# Mutating a minibinder against a Mycoplasmopsis integral membrane protein

The target is an integral membrane protein from Mycoplasmopsis, or possibly one domain of it.

Target sequence: MITKVNNNSSSAVKNRWKFRYSSSNTTYLMANLSIYLAWFILSATVPNIGYLNLGYTQITYLAALTVIATFHLGFVGNISVGLFFGLSSWFAAYIYGIPKYQYFDLSVIPRVEVALGVYVLFWVFNVFKKPAVWKLALLGVLSTMLNHYFVFFAQYLHELIRPGDLGKNGVPPIAVWLFVRLFNIISEPILGGMLLFAMYPALIALREQFKSVKKLYY

Starting binder: DDDFDDDDDEFLDALFKDLGNEEPNPFYRDVLRRAYHAYFKYHRERGEDPSIEDAKDVILDLLQF

Predicted starting complex, target first:
């Protein structure tokens, strides 16, 4: 195996915003990103995997996977899983015939924004340097709330740019949206928080294993 | 608001029939009743007269994803 990682002092004087990769880091990264991708594909194609059917509505925890991937794989995991989330949602909209979410700006872009918002929150709460179960659980809660917020307001932006394109009832009034989505707005953050709470011991163990590979961009 | 009392029960019965849930939890039924009234309040404050079918289409669309 070739171990050509940082043979000069340039990485010591550069800020921590740069990515560094070796062949073993790349293999680990690609293997784990493939697992995340497989989960999103499975969630898009198989009922009750990522979207849990409750008989009258569906609830999801998938936004919280951006938190898991950010803690696990740093920024590369964050943006990759944000993109996987958005693309899988976009693909699912074609599979299930949901015209509104067949628009790229309503399915993909908001989910990438969720990931970026989660990354910002990692910095706000100093999660990379001082991890804690309550921080990850909180971010599980907040990631699902960001998903609701960004997806809803993407519809307003779409109607601003292309009026009438979403049909007769294009952008719903916020009060209507809040009432219709009330169960999801409450239950999905709880589910996201519970997921991160349950996953915390495993994520800490993975972090200990990963520290020998070299830090990813944090 | 009083004008919609008979219409909101008929609306909700039709909505839940479309959802395949003939007898929903009364709490959830009340939540969607409030969504129905919020829809008509919003549009009537703007001088519009939306149809019951428009309200149903909007609410069904919001229940997806």
């Amino acid at each position: 195996m070739i171990t050509k990682v940082n043979n000069n002092s340039s990485s010591a004087v550069k800020n921590r915003w740069k990515f560094r990769y070796s062949s073993s880091n790349t293999t680990y990264l690609m293997a784990n990103l493939s697992i995340y991708l497989a989960w999103f594909i499975l969630s898009a194609t198989v009922p009750n995997i990522g979207y849990l059917n409750l008989g009258y509505t569906q609830i999801t925890y998938l936004a919280a996977l951006t938190v898991i991937a950010t803690f696990h794989l740093g920024f590369v995991g964050n943006i990759s899983v944000g993109l996987f989330f958005g693309l899988s949602s976009w693909f699912a909209a074609y599979i299930y015939g949901i015209p509104k979410y067949q628009y790229f700006d309503l399915s993909v872009i908001p989910r990438v924004e969720v990931a970026l918002g989660v990354y910002v929150l990692f910095w706000v709460f100093n999660v990379f340097k001082k991890p804690a179960v309550w921080k990850l659980a909180l971010l599980g809660v907040l990631s699902t709330m960001l998903n609701h917020y960004f997806v809803f307001f993407a519809q307003y932006l779409h109607e601003l740019i292309r009026p009438g394109d979403l049909g007769k009832n294009g952008v719903p009034p916020i009060a209507v949206w809040l009432f219709v989505r009330l169960f999801n707005i409450i239950s999905e953050p709880i589910l996201g928080g519970m997921l991160l709470f349950a996953m915390y011991p495993a994520l800490i163990a993975l972090r200990e294993q990963f520290k020998s590979v070299k830090k990813l961009y944090y | 608001d009083d004008d919609f009392d008979d219409d909101d029960d008929e609306f909700l019965d039709a909505l839940f029939k479309d959802l395949g849930n003939e007898e929903p939890n009364p709490f959830y039924r009340d939540v969607l009743r409030r969504a129905y009234h919020a829809y008509f309040k919003y549009h009537r404050e703007r001088g519009e007269d939306p149809s019951i079918e428009d309200a149903k289409d909007v609410i069904l669309d919001l229940l997806q994803f």

All structures and mutation effects described here come from computation, not from experiment.

1. The first design makes V31L and Y39I in the binder's helix 2 and L62M in helix 3. V31 rests on target F179 and L182, and Y39 on target V176. L62 sits among target P172, V176, W177 and V180, its backbone hydrogen bonded to target R181. Against the starting binder, our first incumbent, the prediction is worse. The variant cannot be placed reliably on the target, so no contacts explain the loss.

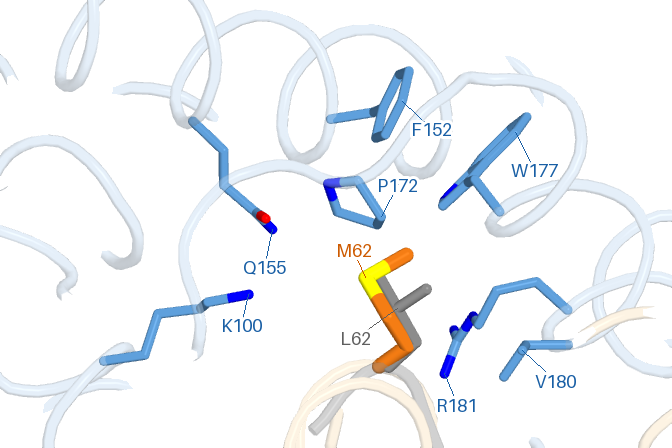
L62M near target P172, W177, V180 and R181, with the old side chain gray, the new one orange and target residues blue. Dashes in these pictures mark polar contacts in a single prediction; only those that persist from model to model count as bonds in the text.

2. Next come V58F, L62A and F65Q. V58 grazes target N169 and P172, L62 occupies its hydrophobic site, and the terminal F65 lies against target Y51, I98 and Y101. Relative to the incumbent, these mutations make the predicted interaction weaker. No dependable pose emerges. Alanine probably underfills the leucine's site, but its effect cannot be separated from the others.

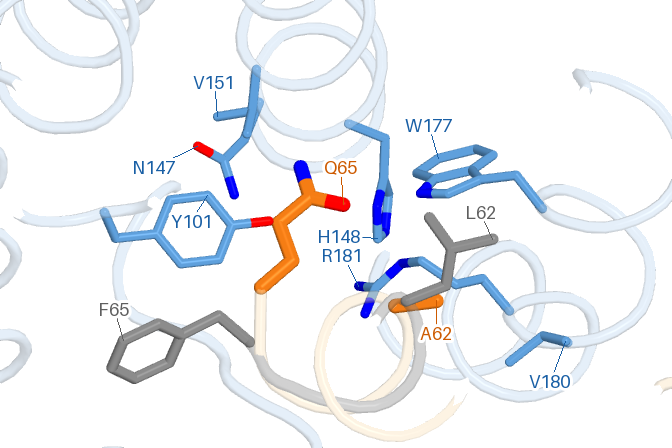
F65Q and L62A with target Y101, H148, W177 and V180.

3. This design combines V31L, H43Y and L63Q. V31 contacts target F179 and L182, H43 only brushes target P173, and L63 leans on target V180. Here the mutations raise predicted binding, and the design becomes the incumbent. L31 and Q63 keep their predecessors' partners, while Y43 now settles against target P173. Elsewhere, binder N21 gains a hydrogen bond to the backbone of target G55, and binder A35 loses its packing with target F179. Aromatic rings sit well on proline, so Y43 is a plausible contributor, though it is not tested alone.

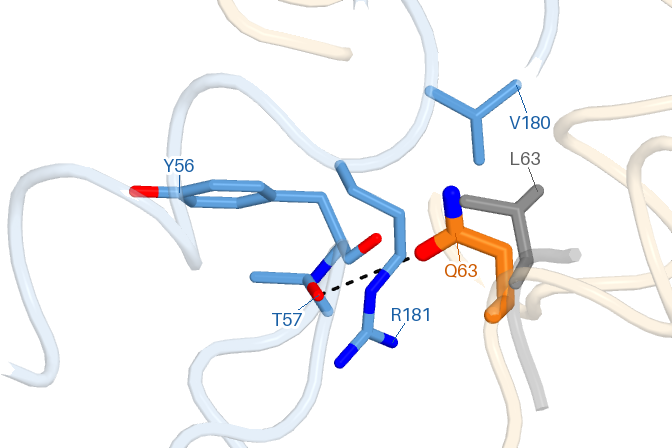
L63Q with target Y56, T57, V180 and R181.

4. Y42S, V58I and L62A alter residues that meet neighboring parts of the target: Y42 touches its P173, V58 its N169, and L62 the site around its W177. Relative to the incumbent, the trio seems to strongly disfavor complex formation in the model. With no trustworthy pose, I can only infer that shortening both Y42 and L62 removes too much nonpolar surface.

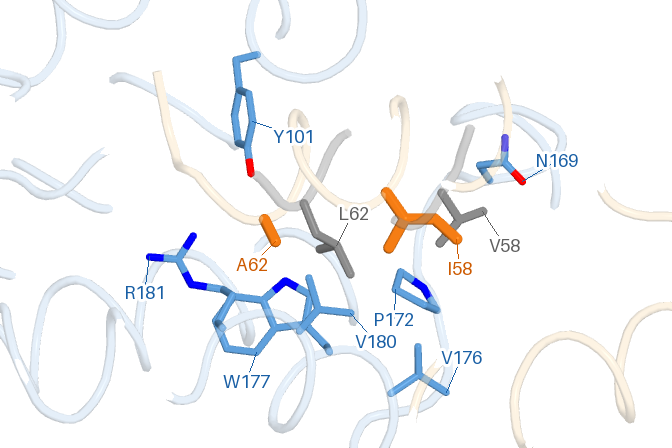
L62A and V58I with target N169, P172, V176 and W177.

5. Now we have N21Y, L31P and Q63E. The loop residue N21 hydrogen bonds to the backbone of target G55, L31 lies on target F179 and L182, and Q63 meets target V180. The complex bearing these mutations is predicted to be far looser than with the incumbent. Its geometry is uncertain. Proline is my first suspect, since it lacks the amide hydrogen that helix 2 would use at that position.

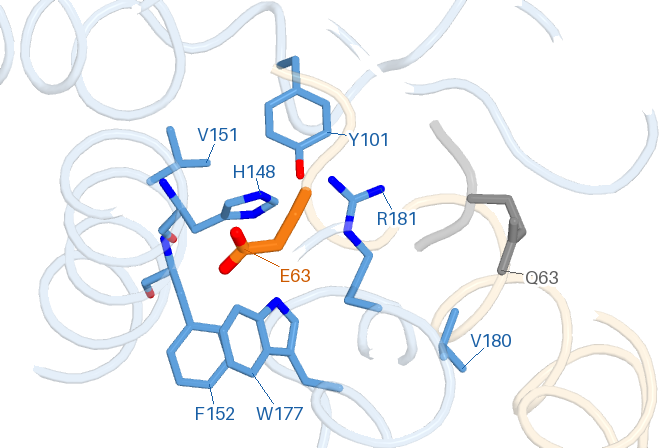
Q63E, with the variant laid onto the earlier design's pose, near target Y101, H148, W177 and R181.

6. The mutations are R34Y, Q63Y and Q64I, at positions that contact target F179, V180 and I98, respectively. Compared with the incumbent, the computed result is worse. Y34 and I64 keep the same partners, Y63 trades target V180 for packing and a hydrogen bond to the backbone at target Y56, and binder V58 picks up target P172. These contacts look reasonable and do not account for the decline.

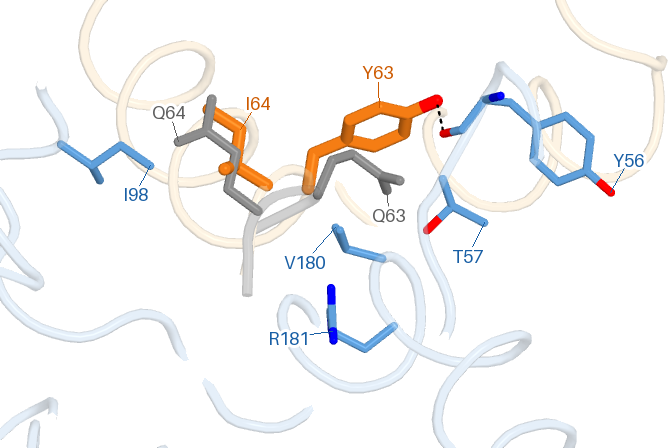
Q63Y and Q64I with target Y56, I98 and V180.

7. This design carries Y42M, D54Y and D61E. Y42 lies against target P173, while D54 and D61 form salt bridges with target K168 and K100. Relative to the incumbent, the set makes the modelled interaction much weaker. There is no reliable structure to inspect. Glutamate preserves the charge at 61, so losing the charge at 54 or the ring at 42 seems the likelier cause.

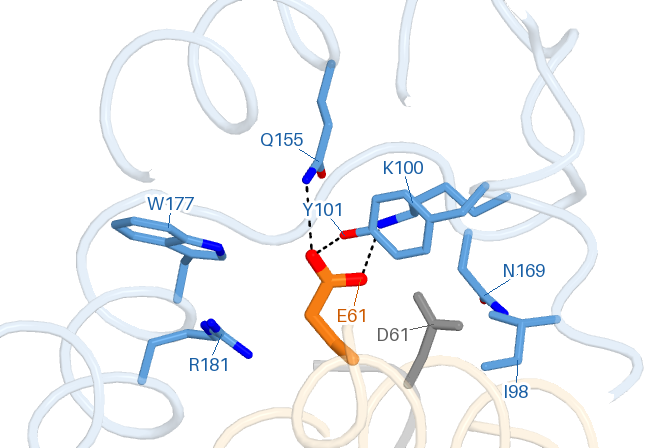
D61E with target I98, K100, Y101 and N169.

8. L31Y and D61N change the leucine on target F179 and L182 and the aspartate paired with target K100. Here the pair sharply lowers predicted binding. The binder's placement is unresolved. Asparagine cannot form a salt bridge, and tyrosine may be too bulky or polar for the leucine's place; either could be responsible.

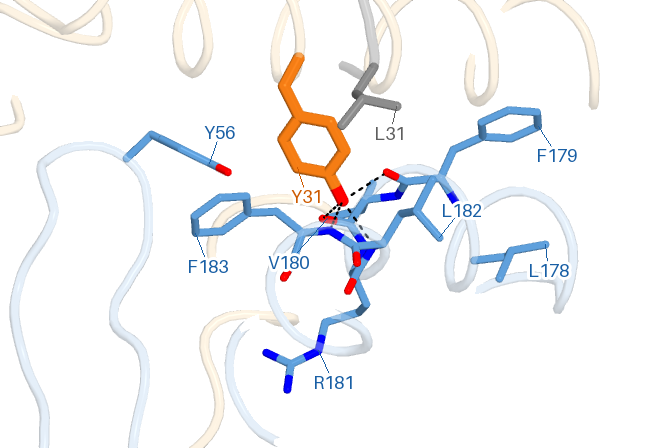
L31Y with target F179, L182 and F183.

9. Next are L62I and F65Q. L62 sits among target P172, V176, W177 and V180, and F65 now touches target Y51, A92, I98 and Y101. Relative to the incumbent, the pair is predicted to favor complex formation, and both mutations are carried forward. I62 keeps the leucine's contacts, including its backbone hydrogen bond to target R181, and adds packing against that arginine. Q65 lies against target Y101 and V151 and hydrogen bonds to target W177 and the backbone of target H148, while its own backbone bonds to target R111. Binder N21 loses its bond to target G55. The glutamine amide probably satisfies polar groups that a phenyl ring cannot. F65Q was also part of design 2, so a losing combination need not condemn each member.

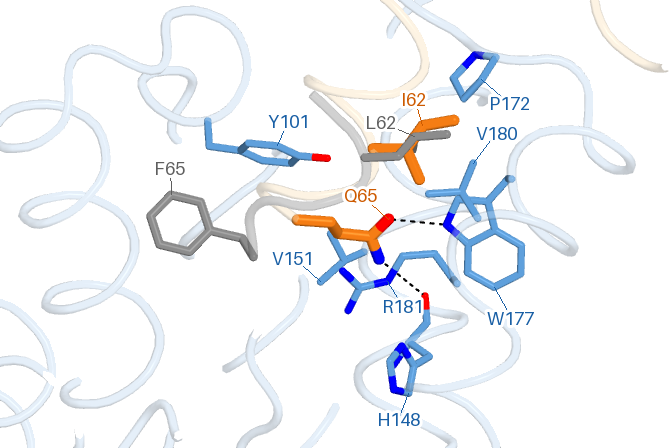
F65Q and L62I with target Y101, H148, V151, W177 and R181.

10. L31G and I59K replace two aliphatic residues, L31 on target F179 and L182 and I59 on target V180. The resulting complex is expected to be far looser than with the incumbent. No pose is credible, but the chemistry suggests why: glycine removes a hydrophobic side chain and can destabilize the helix, and lysine brings a charge to a nonpolar surface.

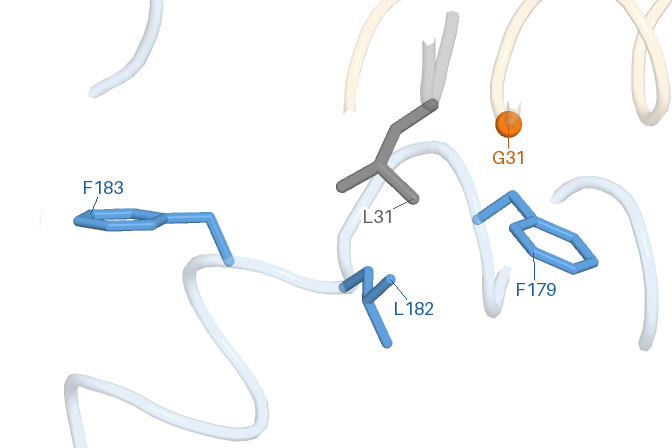
L31G with target F179, L182 and F183.

11. This design makes D61W and I62K. D61 pairs with target K100, and I62 fills the site between target P172 and R181. Against the incumbent, the prediction is far worse. Neither new residue holds a consistent contact, and the binder shifts. Its V58 gains target P172, but its N21, L32 and Q63 lose their interactions with target Y56, V180 and T57, respectively. Breaking the salt bridge while charging a hydrophobic anchor probably dislodges helix 3.

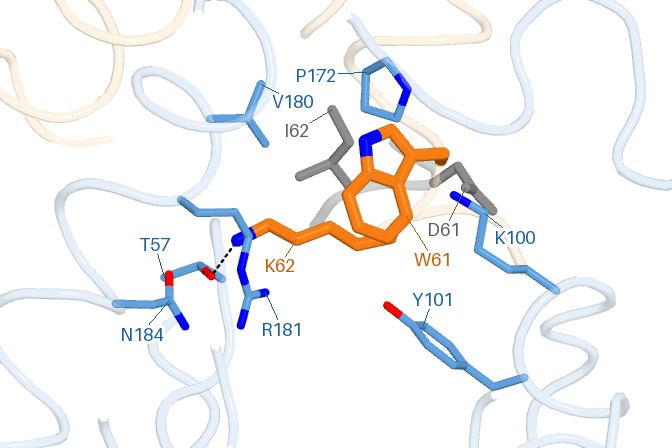
I62K and D61W with target K100, P172, V180 and R181.

12. Now come N25P, R34G and Q64A. N25, in the loop before helix 2, skims target Y56, R34 lies on target F179, and Q64 touches target I98. Relative to the incumbent, these make the predicted interaction stronger, and this design takes over. P25 rests against target Y56, A64 still reaches target I98, and G34 hardly meets target F179. Binder F27 gains target F183 and binder Y28 gains target T57, while binder Q63 gives up its contacts with target T57 and V180. Proline may stiffen the loop and offer the tyrosine a nonpolar face, though the credit belongs to the set.

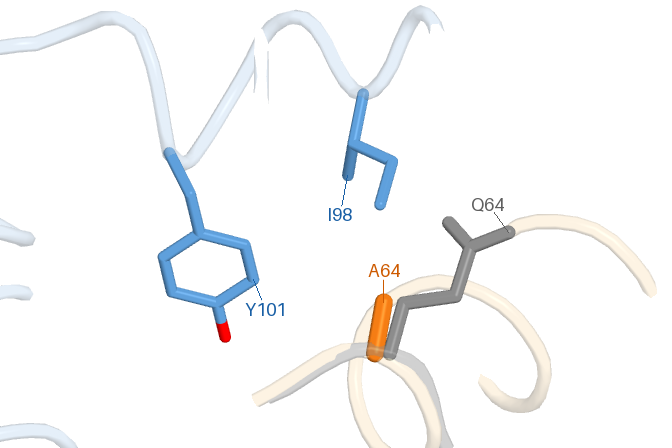
Q64A with target I98 and Y101.

13. The mutations are D6A, Y28M and V58S. D6, in helix 1, has no persistent target contact; Y28 touches target Y56, T57 and F183; and V58 meets target N169. Here the combination lowers computed binding. M28 retains only target Y56, and S58 stays on target N169. Binder A35 and Q63 regain target F179 and V180, respectively, without making up the difference. The likely cost is the ring at 28, which spans a surface that methionine does not cover.

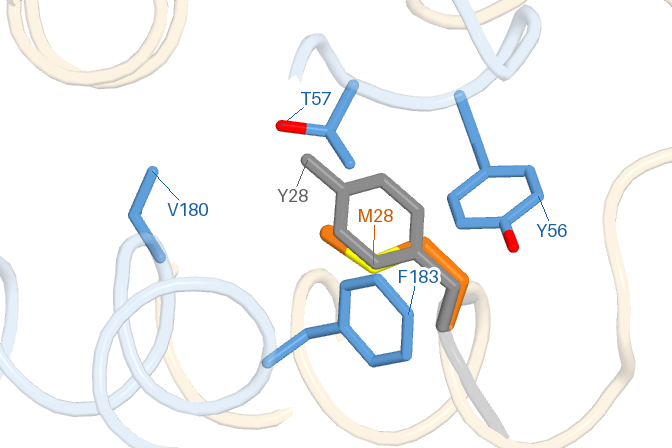
Y28M with target Y56, T57 and F183.

14. This design combines Y42R, D57Q and Q63E. Y42 rests on target P173, D57 brushes target N169, and the backbone of Q63 bonds to target R181. Relative to the incumbent, the changes seem to disfavor the modelled complex. R42 still reaches target P173, Q57 has no lasting contact, and E63 hydrogen bonds to target T57 and touches target V180. Binder N21 also bonds to the backbone of target Y56. The contacts do not explain the loss, although arginine may cover proline less well than a ring does.

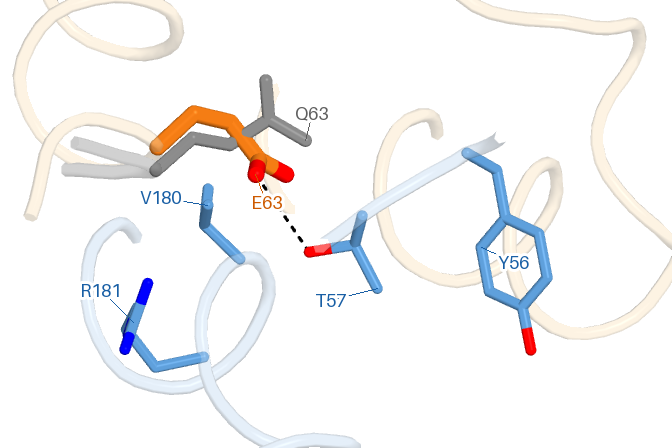
Q63E with target T57, V180 and R181.

15. L31V and A35W lie a turn apart on helix 2. L31 now contacts target L182, and A35 just reaches target V176, F179 and V180. The complex with this pair is predicted to be much looser than with the incumbent. The binder finds no convincing placement. Valine at 31 was compatible with the starting pose, so I suspect that tryptophan cannot fit between helix 2 and the target helix.

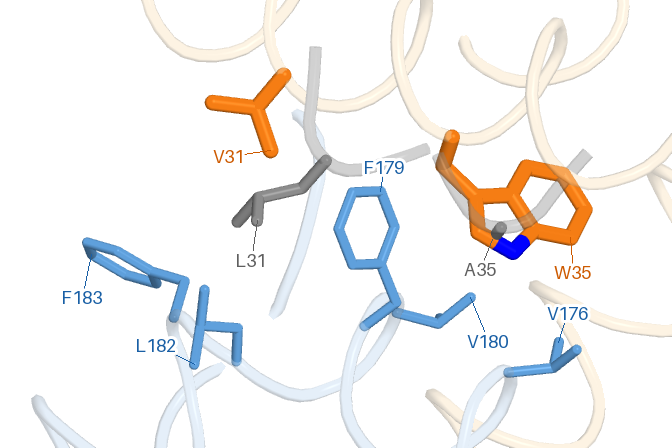
A35W and L31V with target V176, F179, V180 and L182.

16. G34R, A64Q and Q65F restore three starting residues. G34 scarcely touches target F179, A64 contacts target I98, and Q65 hydrogen bonds with target R111, H148 and W177. Set against the incumbent, the computed outcome is worse. R34 returns to target F179, Q64 keeps target I98, and F65 lies among target S89, A92, I98 and Y101 without those hydrogen bonds. This agrees with design 9 in suggesting that glutamine suits position 65, though neither comparison isolates it.

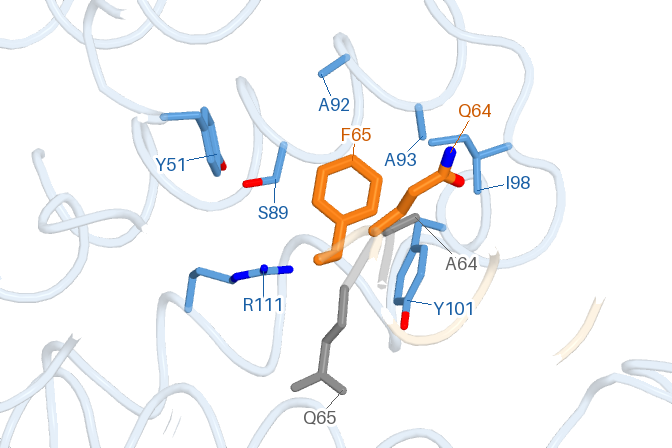
Q65F and A64Q with target S89, A92, I98, Y101 and R111.

17. Next are E10I and L32R. E10, in helix 1, makes no stable contact with the target, whereas L32 sits on target V180. Relative to the incumbent, the pair makes the expected interaction weaker. I10 likewise finds no partner, and R32 leaves target V180 and only grazes target Y56. The simplest reading is that a charged side chain cannot replace leucine on this hydrophobic patch.

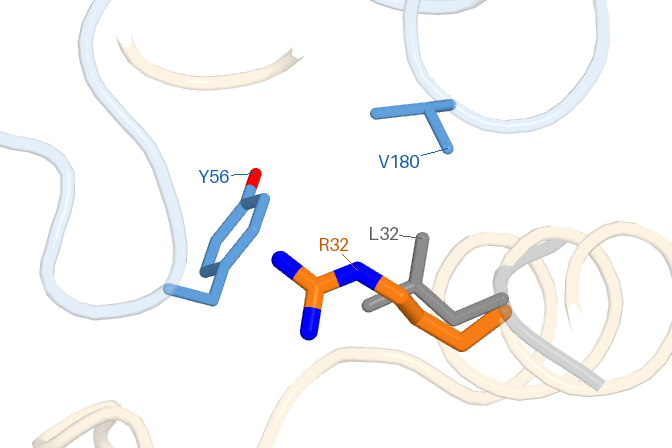
L32R with target Y56 and V180.

18. This design makes D6A and Y28M while leaving V58 in place. D6 has no regular partner, and Y28 spans target Y56, T57 and F183. Here the two mutations lower predicted binding. M28 again keeps only target Y56. Binder Q63 gains contacts with target T57 and V180, but the backbones of binder Q63 and Q65 lose their bonds to target R181 and R111. V58S is therefore not needed for a loss like that of design 13, and since A6 makes no consistent contact, Y28M is the probable cause.

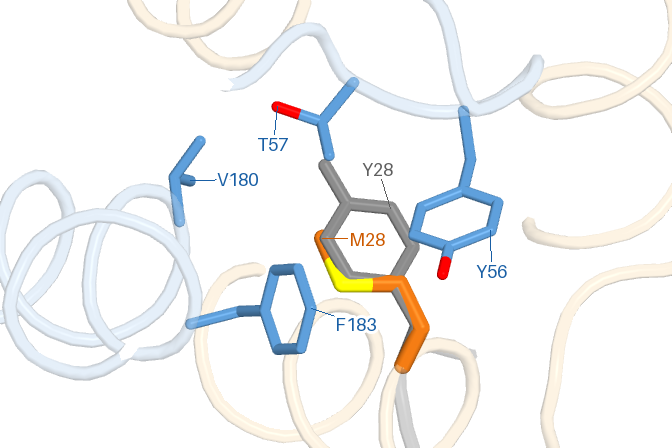
Y28M with target Y56, T57, V180 and F183.

The best design overall is design 12, which is predicted to bind far better than the start. It carries V31L, H43Y and L63Q from design 3, L62I and F65Q from design 9, and its own N25P, R34G and Q64A.

Final binder: DDDFDDDDDEFLDALFKDLGNEEPPPFYRDLLRGAYHAYFKYYRERGEDPSIEDAKDVILDIQAQ

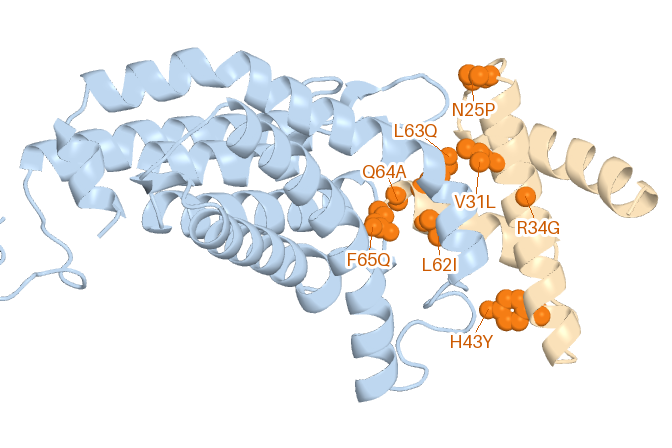
The whole final complex, with the target pale blue, the binder pale orange and side chains that differ from the start as orange spheres.

The predictions favor a binder that covers the target's hydrophobic helix from A175 to F183 with moderately sized aliphatic side chains: leucine at binder positions 31 and 32, and isoleucine at 59 and 62. Position 62 looks like the central anchor, combining nonpolar packing with a backbone hydrogen bond to target R181. Rings are favored on either side, with binder P25, F27 and Y28 on the patch formed by target Y56 and F183, and binder Y42 and Y43 on target P173.

Polar residues are favored where they have specific partners. Glutamine at binder position 65 reaches target H148 and W177, and the aspartates at 54 and 61 are worth keeping near target K168 and K100. Small residues suffice at binder positions 34, 35 and 64.

Because mutations always came in groups, the warnings are inferences. The predictions argue against positive charge at binder positions 32, 59 or 62, alanine at 62, and proline, glycine or tyrosine at 31. They also disfavor a bulky residue at 35 and the loss of the aromatic rings at 28 and 42.